Engineer: The surface this nanobody covers is a largely helical patch on a bacterial LysR substrate-binding domain-containing protein, mixing hydrophobic, amide and charged side chains.

The target sequence is MIKAEFGMIDEIDPKKDYSAYEPQNYHCIAIDDDLYLNAWWPKLLLMQTYFHSLDHPSQALARHGVTLIPPRSLPAFQEIVLSDRRINQDDQLVDLALKIQAAIDNQKFMIHYGV

The starting nanobody is QVQLVEYGGGSVQAGGYLRLSCVASGSISSFYRVGWYRQAPGKERELVASIRNDGSIYYADSVKGRFTISRDNAKNTVYLQMNSLKPEDTAVYYCAALSIGGTIKRYWGQGTQVTVSS

Folding the sequences together gives this model.
Amino acid sequence: MIKAEFGMIDEIDPKKDYSAYEPQNYHCIAIDDDLYLNAWWPKLLLMQTYFHSLDHPSQALARHGVTLIPPRSLPAFQEIVLSDRRINQDDQLVDLALKIQAAIDNQKFMIHYGV
Amino acid sequence: QVQLVEYGGGSVQAGGYLRLSCVASGSISSFYRVGWYRQAPGKERELVASIRNDGSIYYADSVKGRFTISRDNAKNTVYLQMNSLKPEDTAVYYCAALSIGGTIKRYWGQGTQVTVSS
């Protein structure tokens, strides 16, 4: 099973390139990419994000590399996760929804590591 | 703050039945998802059954056909009817609820022991 990883950035640095692989710094959790993120793709395309740094606006979640998810996009991401009926049987989705909520509540960026 | 309390645990002989209740106290929002979990000694906690606010239901293969989950929204209560109990069903049973209507939070009950003797 191929895993994507999601974490939270305590304090976003607008000058930093986040492309280095350091998931331990952001308390990341793992989500099955091929089961969930592929299915969410049409909705993810509507989310504004950044690729590697705040200098590179993007959308959706990069399949490879690092995506930064700004607080303003987290409500849309939360709705995608909560709308997936498989949350009823898969605690990966419950854990992701809880992490998204923590980031919303604290006005934090989330970080995503693609495959 | 929401608290969950499980009721209905106890000891029963194999082939017997029990009905568990998960009651929320002080709740001001509906639950998005409520799940029953169990954990036997030395094993990982496993999801047994769950119900979403849209009514969709999930059962683990090990309990399908024997256990029934149901919800009474007026009472903020979720039930687990456990029929044809086996010694392998012996565990501490926990309910967990994912709230909606504001910030998303998960609440756990304290657990109730179910013991099935052969």

Analyst: All structures and binding effects here are computed, with no experimental measurement behind them. Numbering is sequential along each chain, not an antibody scheme. Each design is compared with the reference, the best so far, initially the starting nanobody.

Engineer: What does Asp54→Trp do in the binder's CDR2?

Analyst: Asp54 forms a salt bridge with target Arg85. Replacing it is predicted to be severely damaging, and no reliable binding pose emerges. Lost charge pairing, added bulk or both may be responsible.

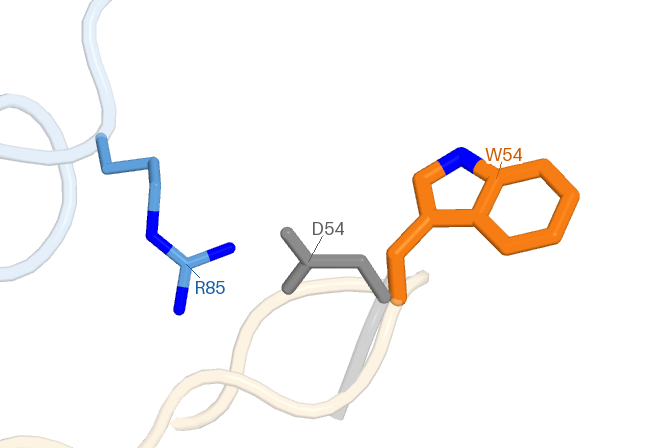
Asp54→Trp on the reference pose beside target Arg85, with the old side chain gray, the new one orange and target residues blue. Throughout, dashed lines are the polar contacts of just the one model drawn; the discussion ignores those that don't recur across predictions.

Engineer: And Arg52→Tyr, in the same loop?

Analyst: Arg52 lies against target Arg85 and Asn88, close to the former's like charge. Predicted affinity decreases sharply, leaving the pose uncertain. Tyrosine removes the repulsion, but its rigid ring may not fit here.

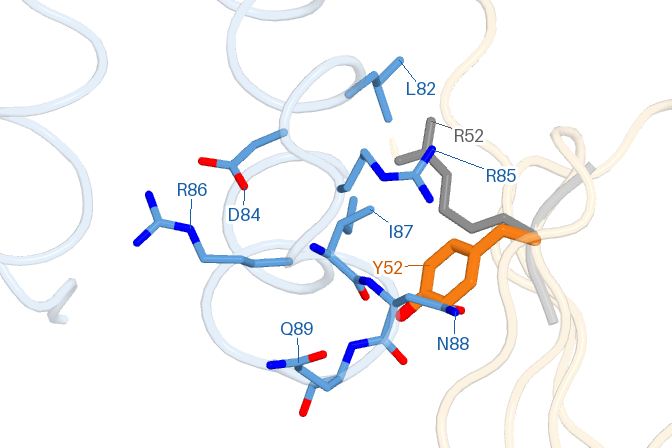
Arg52→Tyr on the reference pose, near target Arg85, Ile87 and Asn88.

Engineer: In CDR3, what about Ile104→Val?

Analyst: Ile104 touches target Leu82 and Gln101, and its backbone hydrogen-bonds to Gln101. Predicted affinity increases, making this the reference. Valine keeps that bond and nestles against target Gln78, Ala97 and Gln101, while binder Ile100 picks up Leu82. Binder Leu98 and Thr103 lose some contacts, but the smaller side chain seems to seat the loop better.

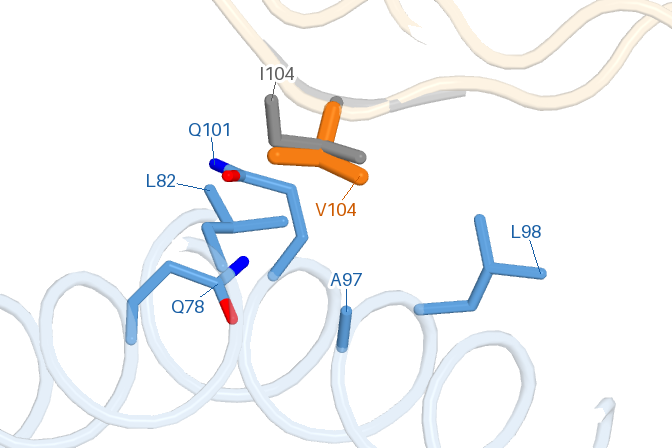
Ile104→Val among target Gln78, Leu82, Ala97 and Gln101.

Engineer: How does Val104→Asn compare?

Analyst: It replaces the valine resting on target Gln78, Ala97 and Gln101, and is predicted to be highly damaging. There is no dependable pose to inspect. Probably a polar amide is costly to bury there.

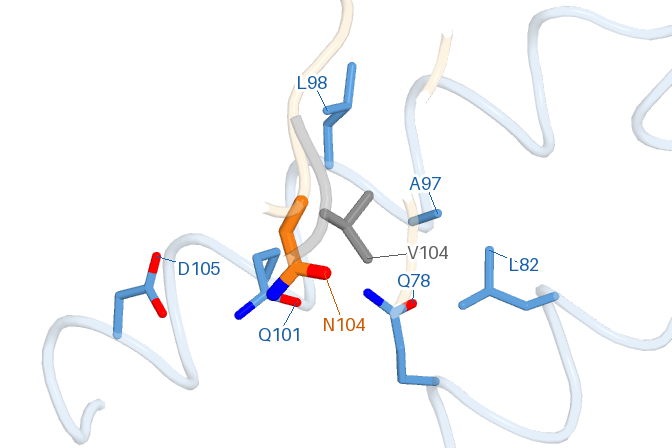
Val104→Asn on the reference pose, near target Gln78, Ala97 and Gln101.

Engineer: What happens with Ile100→Tyr, also in CDR3?

Analyst: Ile100 leans on target Leu82. The change is predicted to be tolerated, without displacing the reference. Tyrosine covers the same leucine, although binder Val104 loses touch with target Ala97. The position apparently has room for a ring.

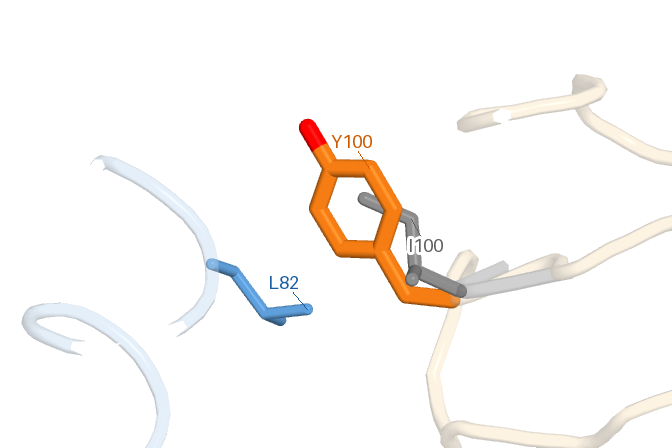
Ile100→Tyr beside target Leu82.

Engineer: And the pair Ser56→Asn + Gly101→Glu?

Analyst: In CDR2, the backbone of Ser56 hydrogen-bonds to target Asn88, while Gly101 in CDR3 has no stable target contact. The pair is predicted to be advantageous, and both changes enter the reference. Asn56 keeps the backbone bond and adds another to Asn88; Glu101 makes no lasting contact. The extra bond is a plausible cause, but neither change is assessed alone.

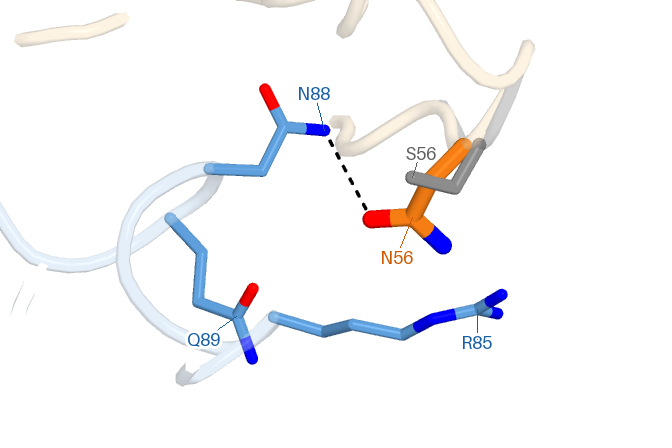
Ser56→Asn near target Arg85, Asn88 and Gln89.

Engineer: What follows from Arg106→Val in CDR3?

Analyst: Arg106 stretches across target Val94 and Leu98 and forms a salt bridge with Asp95. A large decrease in predicted affinity follows, with no trustworthy pose. Valine lacks the charge and is probably too short to cover the hydrophobic pair.

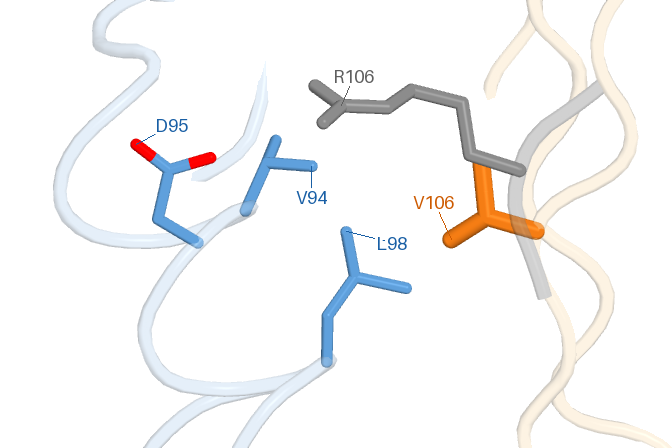
Arg106→Val near target Val94, Asp95 and Leu98.

Engineer: Staying in CDR3, what about Leu98→Glu + Val104→Ile?

Analyst: Binder Leu98 contacts target Val94, and Val104 meets Gln78, Ala97 and Gln101. Together the changes are predicted to be damaging. Glu98 touches the target's Leu98 but sits near negatively charged Asp95, while Ile104 contacts target Leu82, Leu98 and Gln101. The pose shifts, moving CDR1's Tyr32 from target Leu82 and Ile87 to Asp91 and Val94. Repulsion may contribute, but isoleucine already fared worse than valine, so glutamate cannot be singled out.

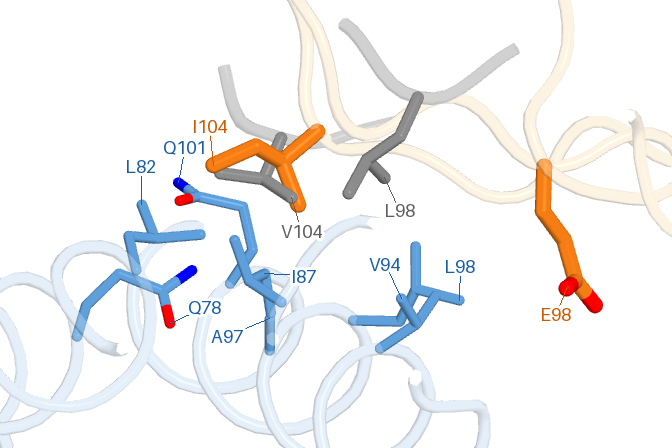
Leu98→Glu + Val104→Ile near target Leu82, Val94, Leu98 and Gln101.

Engineer: Back in CDR2, how does Arg52→Leu fare?

Analyst: The arginine still rests on target Arg85 and Asn88. With leucine, predicted affinity increases, and this becomes the reference. Leu52 touches both, adds Ile87 and makes a backbone hydrogen bond to Asn88. Binder Ser50 also gains a backbone bond to Asn88, and Tyr32 settles against target Leu82. Leucine likely supplies hydrophobic contact without a positive charge beside Arg85 or the bulk of tyrosine.

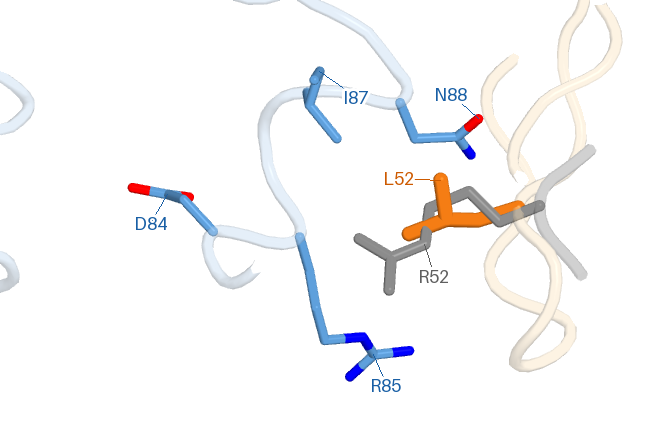
Arg52→Leu beside target Arg85, Ile87 and Asn88.

Engineer: What does Tyr58→Phe do, further along CDR2?

Analyst: Tyr58 lies against target Gln89. Predicted affinity is essentially unchanged, so the reference stands. Phenylalanine keeps that contact, though binder Leu52 loses its backbone bond to target Asn88. The hydroxyl appears dispensable.

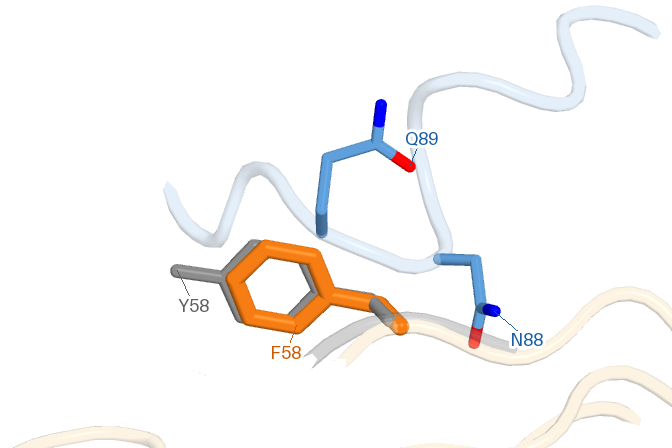
Tyr58→Phe near target Asn88 and Gln89.

Engineer: And Leu52→Ile?

Analyst: Leu52 contacts target Arg85, Ile87 and Asn88, with a backbone bond to the last. Here predicted affinity decreases. Isoleucine retains only the packing against Asn88. Since the two are isomers, shape is the likely reason: branching next to the backbone seems to suit this spot less well.

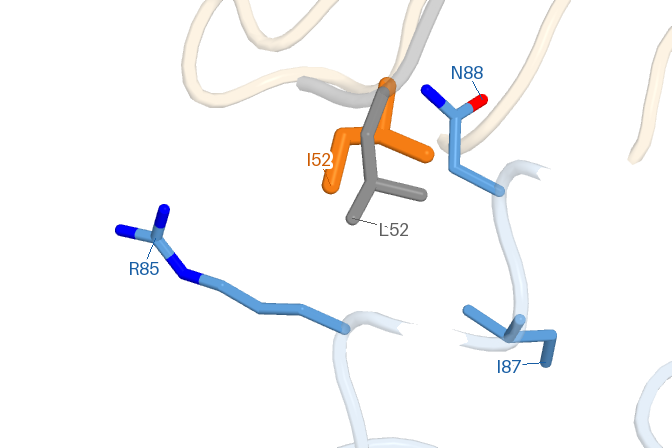
Leu52→Ile beside target Arg85, Ile87 and Asn88.

Engineer: What about Ser50→Tyr + Tyr58→His, both in CDR2?

Analyst: Ser50 hydrogen-bonds to the side chain and backbone of target Asn88, and Tyr58 covers Gln89. The combination is predicted to be strongly damaging. Tyr50 bonds to the backbones of Asn88 and Gln89, but His58 has no persistent contact. In CDR1, Tyr32 and Arg33 lose their bonds to the backbones of target Leu82 and Ile87, respectively. Crowding around Asn88 could explain this, though either change may contribute.

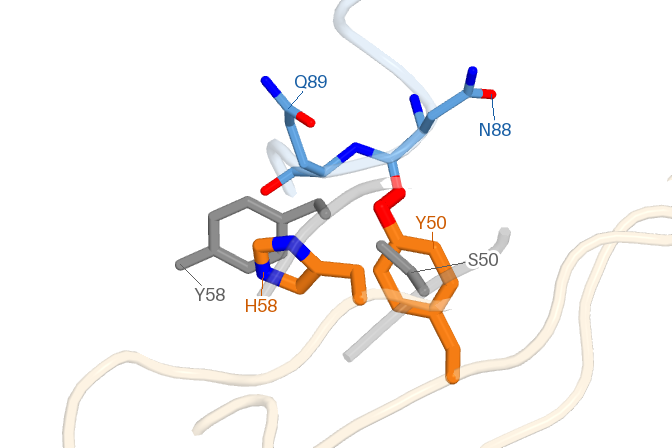
Ser50→Tyr + Tyr58→His near target Asn88 and Gln89.

Engineer: How does Ser50→Asn + Ile100→Arg turn out?

Analyst: These replace the serine bonded to target Asn88 and the isoleucine on Leu82. The pair is predicted to be tolerated, and the reference stays. Asn50 packs against Asn88, keeping just the bond to its backbone, which binder Arg33 loses. Arg100 still touches Leu82 and adds a salt bridge to target Glu79. Gains and losses may cancel, or each may matter little.

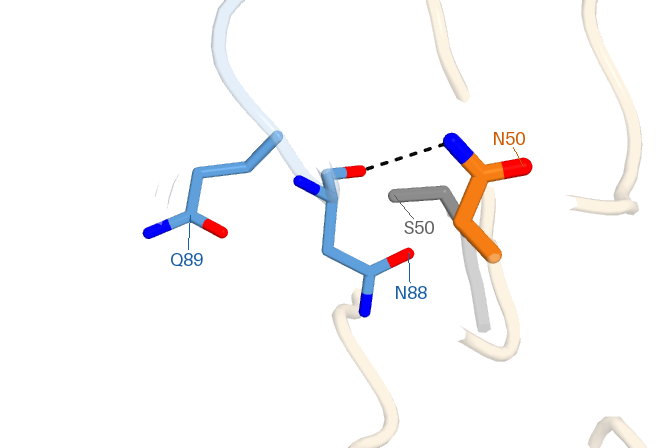
Ser50→Asn near target Asn88 and Gln89.

Engineer: And Ile57→Ala + Arg106→Tyr?

Analyst: Ile57 in CDR2 only grazes target Asn88, whereas Arg106 covers Val94 and Leu98 and pairs with Asp95. Predicted affinity holds about level, so neither change is kept. Ala57 remains marginal, and Tyr106 covers both hydrophobic residues without the salt bridge. A few contacts elsewhere lapse, including backbone bonds from binder Ser50 and Leu52 to Asn88. Set beside the valine result, this suggests that reach matters more than charge at position 106.

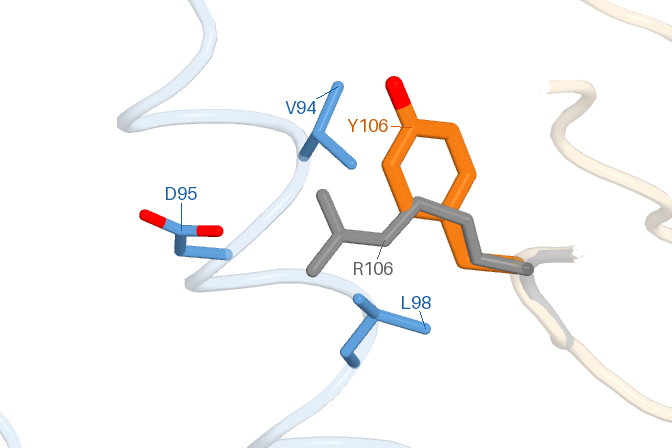
Arg106→Tyr near target Val94, Asp95 and Leu98.

Engineer: In CDR1, what does Tyr32→Phe do?

Analyst: Tyr32 sits against target Leu82 and Ile87 and hydrogen-bonds to the Leu82 backbone. The change is predicted to be tolerated, leaving the reference in place. Phenylalanine preserves the packing but loses that bond, and binder Leu52 loses its backbone bond to target Asn88. The ring seems to do most of the work.

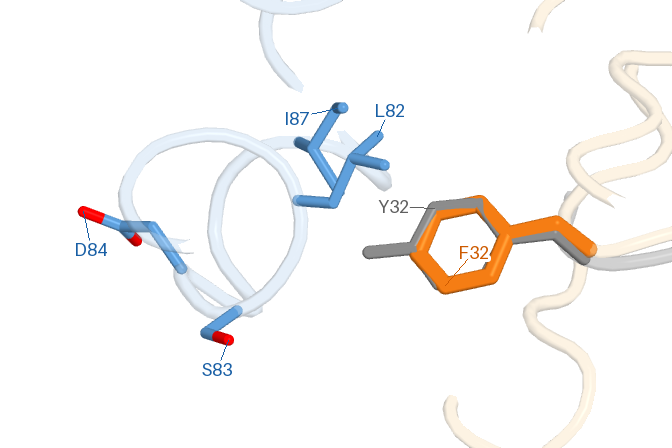
Tyr32→Phe beside target Leu82 and Ile87.

Engineer: What about Val104→Ser?

Analyst: Val104 fits against target Gln78, Ala97 and Gln101. Predicted affinity decreases steeply with serine, which touches only Gln101, and binder Thr103 loses its hydrogen bond to that residue. A new salt bridge from binder Arg106 to target Asp91 does not compensate. As with asparagine, a polar side chain seems a poor substitute for valine's nonpolar surface.

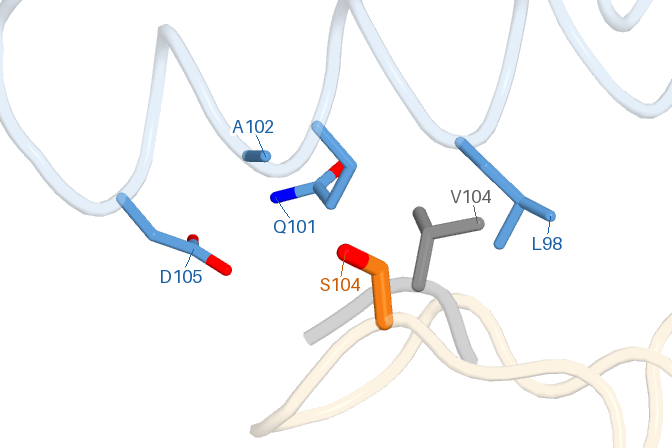
Val104→Ser near target Leu98 and Gln101, with the old binder laid onto the new pose.

Engineer: Which design comes out best overall?

Analyst: The one carrying Arg52→Leu + Ser56→Asn + Gly101→Glu + Ile104→Val. Its predicted affinity is far above the starting nanobody's, and its interface is modelled with confidence.

Its sequence is QVQLVEYGGGSVQAGGYLRLSCVASGSISSFYRVGWYRQAPGKERELVASILNDGNIYYADSVKGRFTISRDNAKNTVYLQMNSLKPEDTAVYYCAALSIEGTVKRYWGQGTQVTVSS

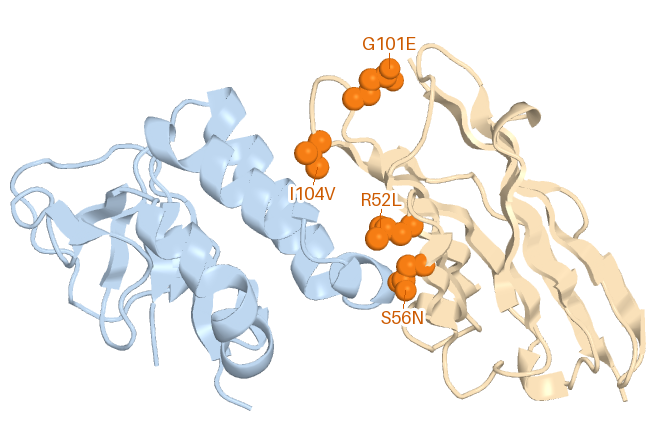
The whole final complex, with the target pale blue, the binder pale orange and side chains that differ from the start as orange spheres.

Engineer: So what does this target want from a binder?

Analyst: The predictions favor a close-fitting CDR2 around target Arg85 and Asn88: aspartate at binder position 54 for charge pairing, leucine at 52, and modest polar side chains at 50 and 56, with Asn56 supported only alongside Glu101. In CDR3 they favor compact, nonpolar valine at 104 and a long side chain at 106 to cover target Val94 and Leu98.

Either tyrosine or phenylalanine serves at binder positions 32 and 58, and position 100 accepts varied side chains that reach target Leu82. Binder Arg33 and Tyr37 engage target Asp91, but are never varied, so their importance is untested.

The predictions argue against polar residues at 104, valine at 106, tryptophan at 54, and tyrosine or isoleucine at 52. Glutamate at 98 and tyrosine at 50 also look best avoided, though both are seen only in combination with other changes.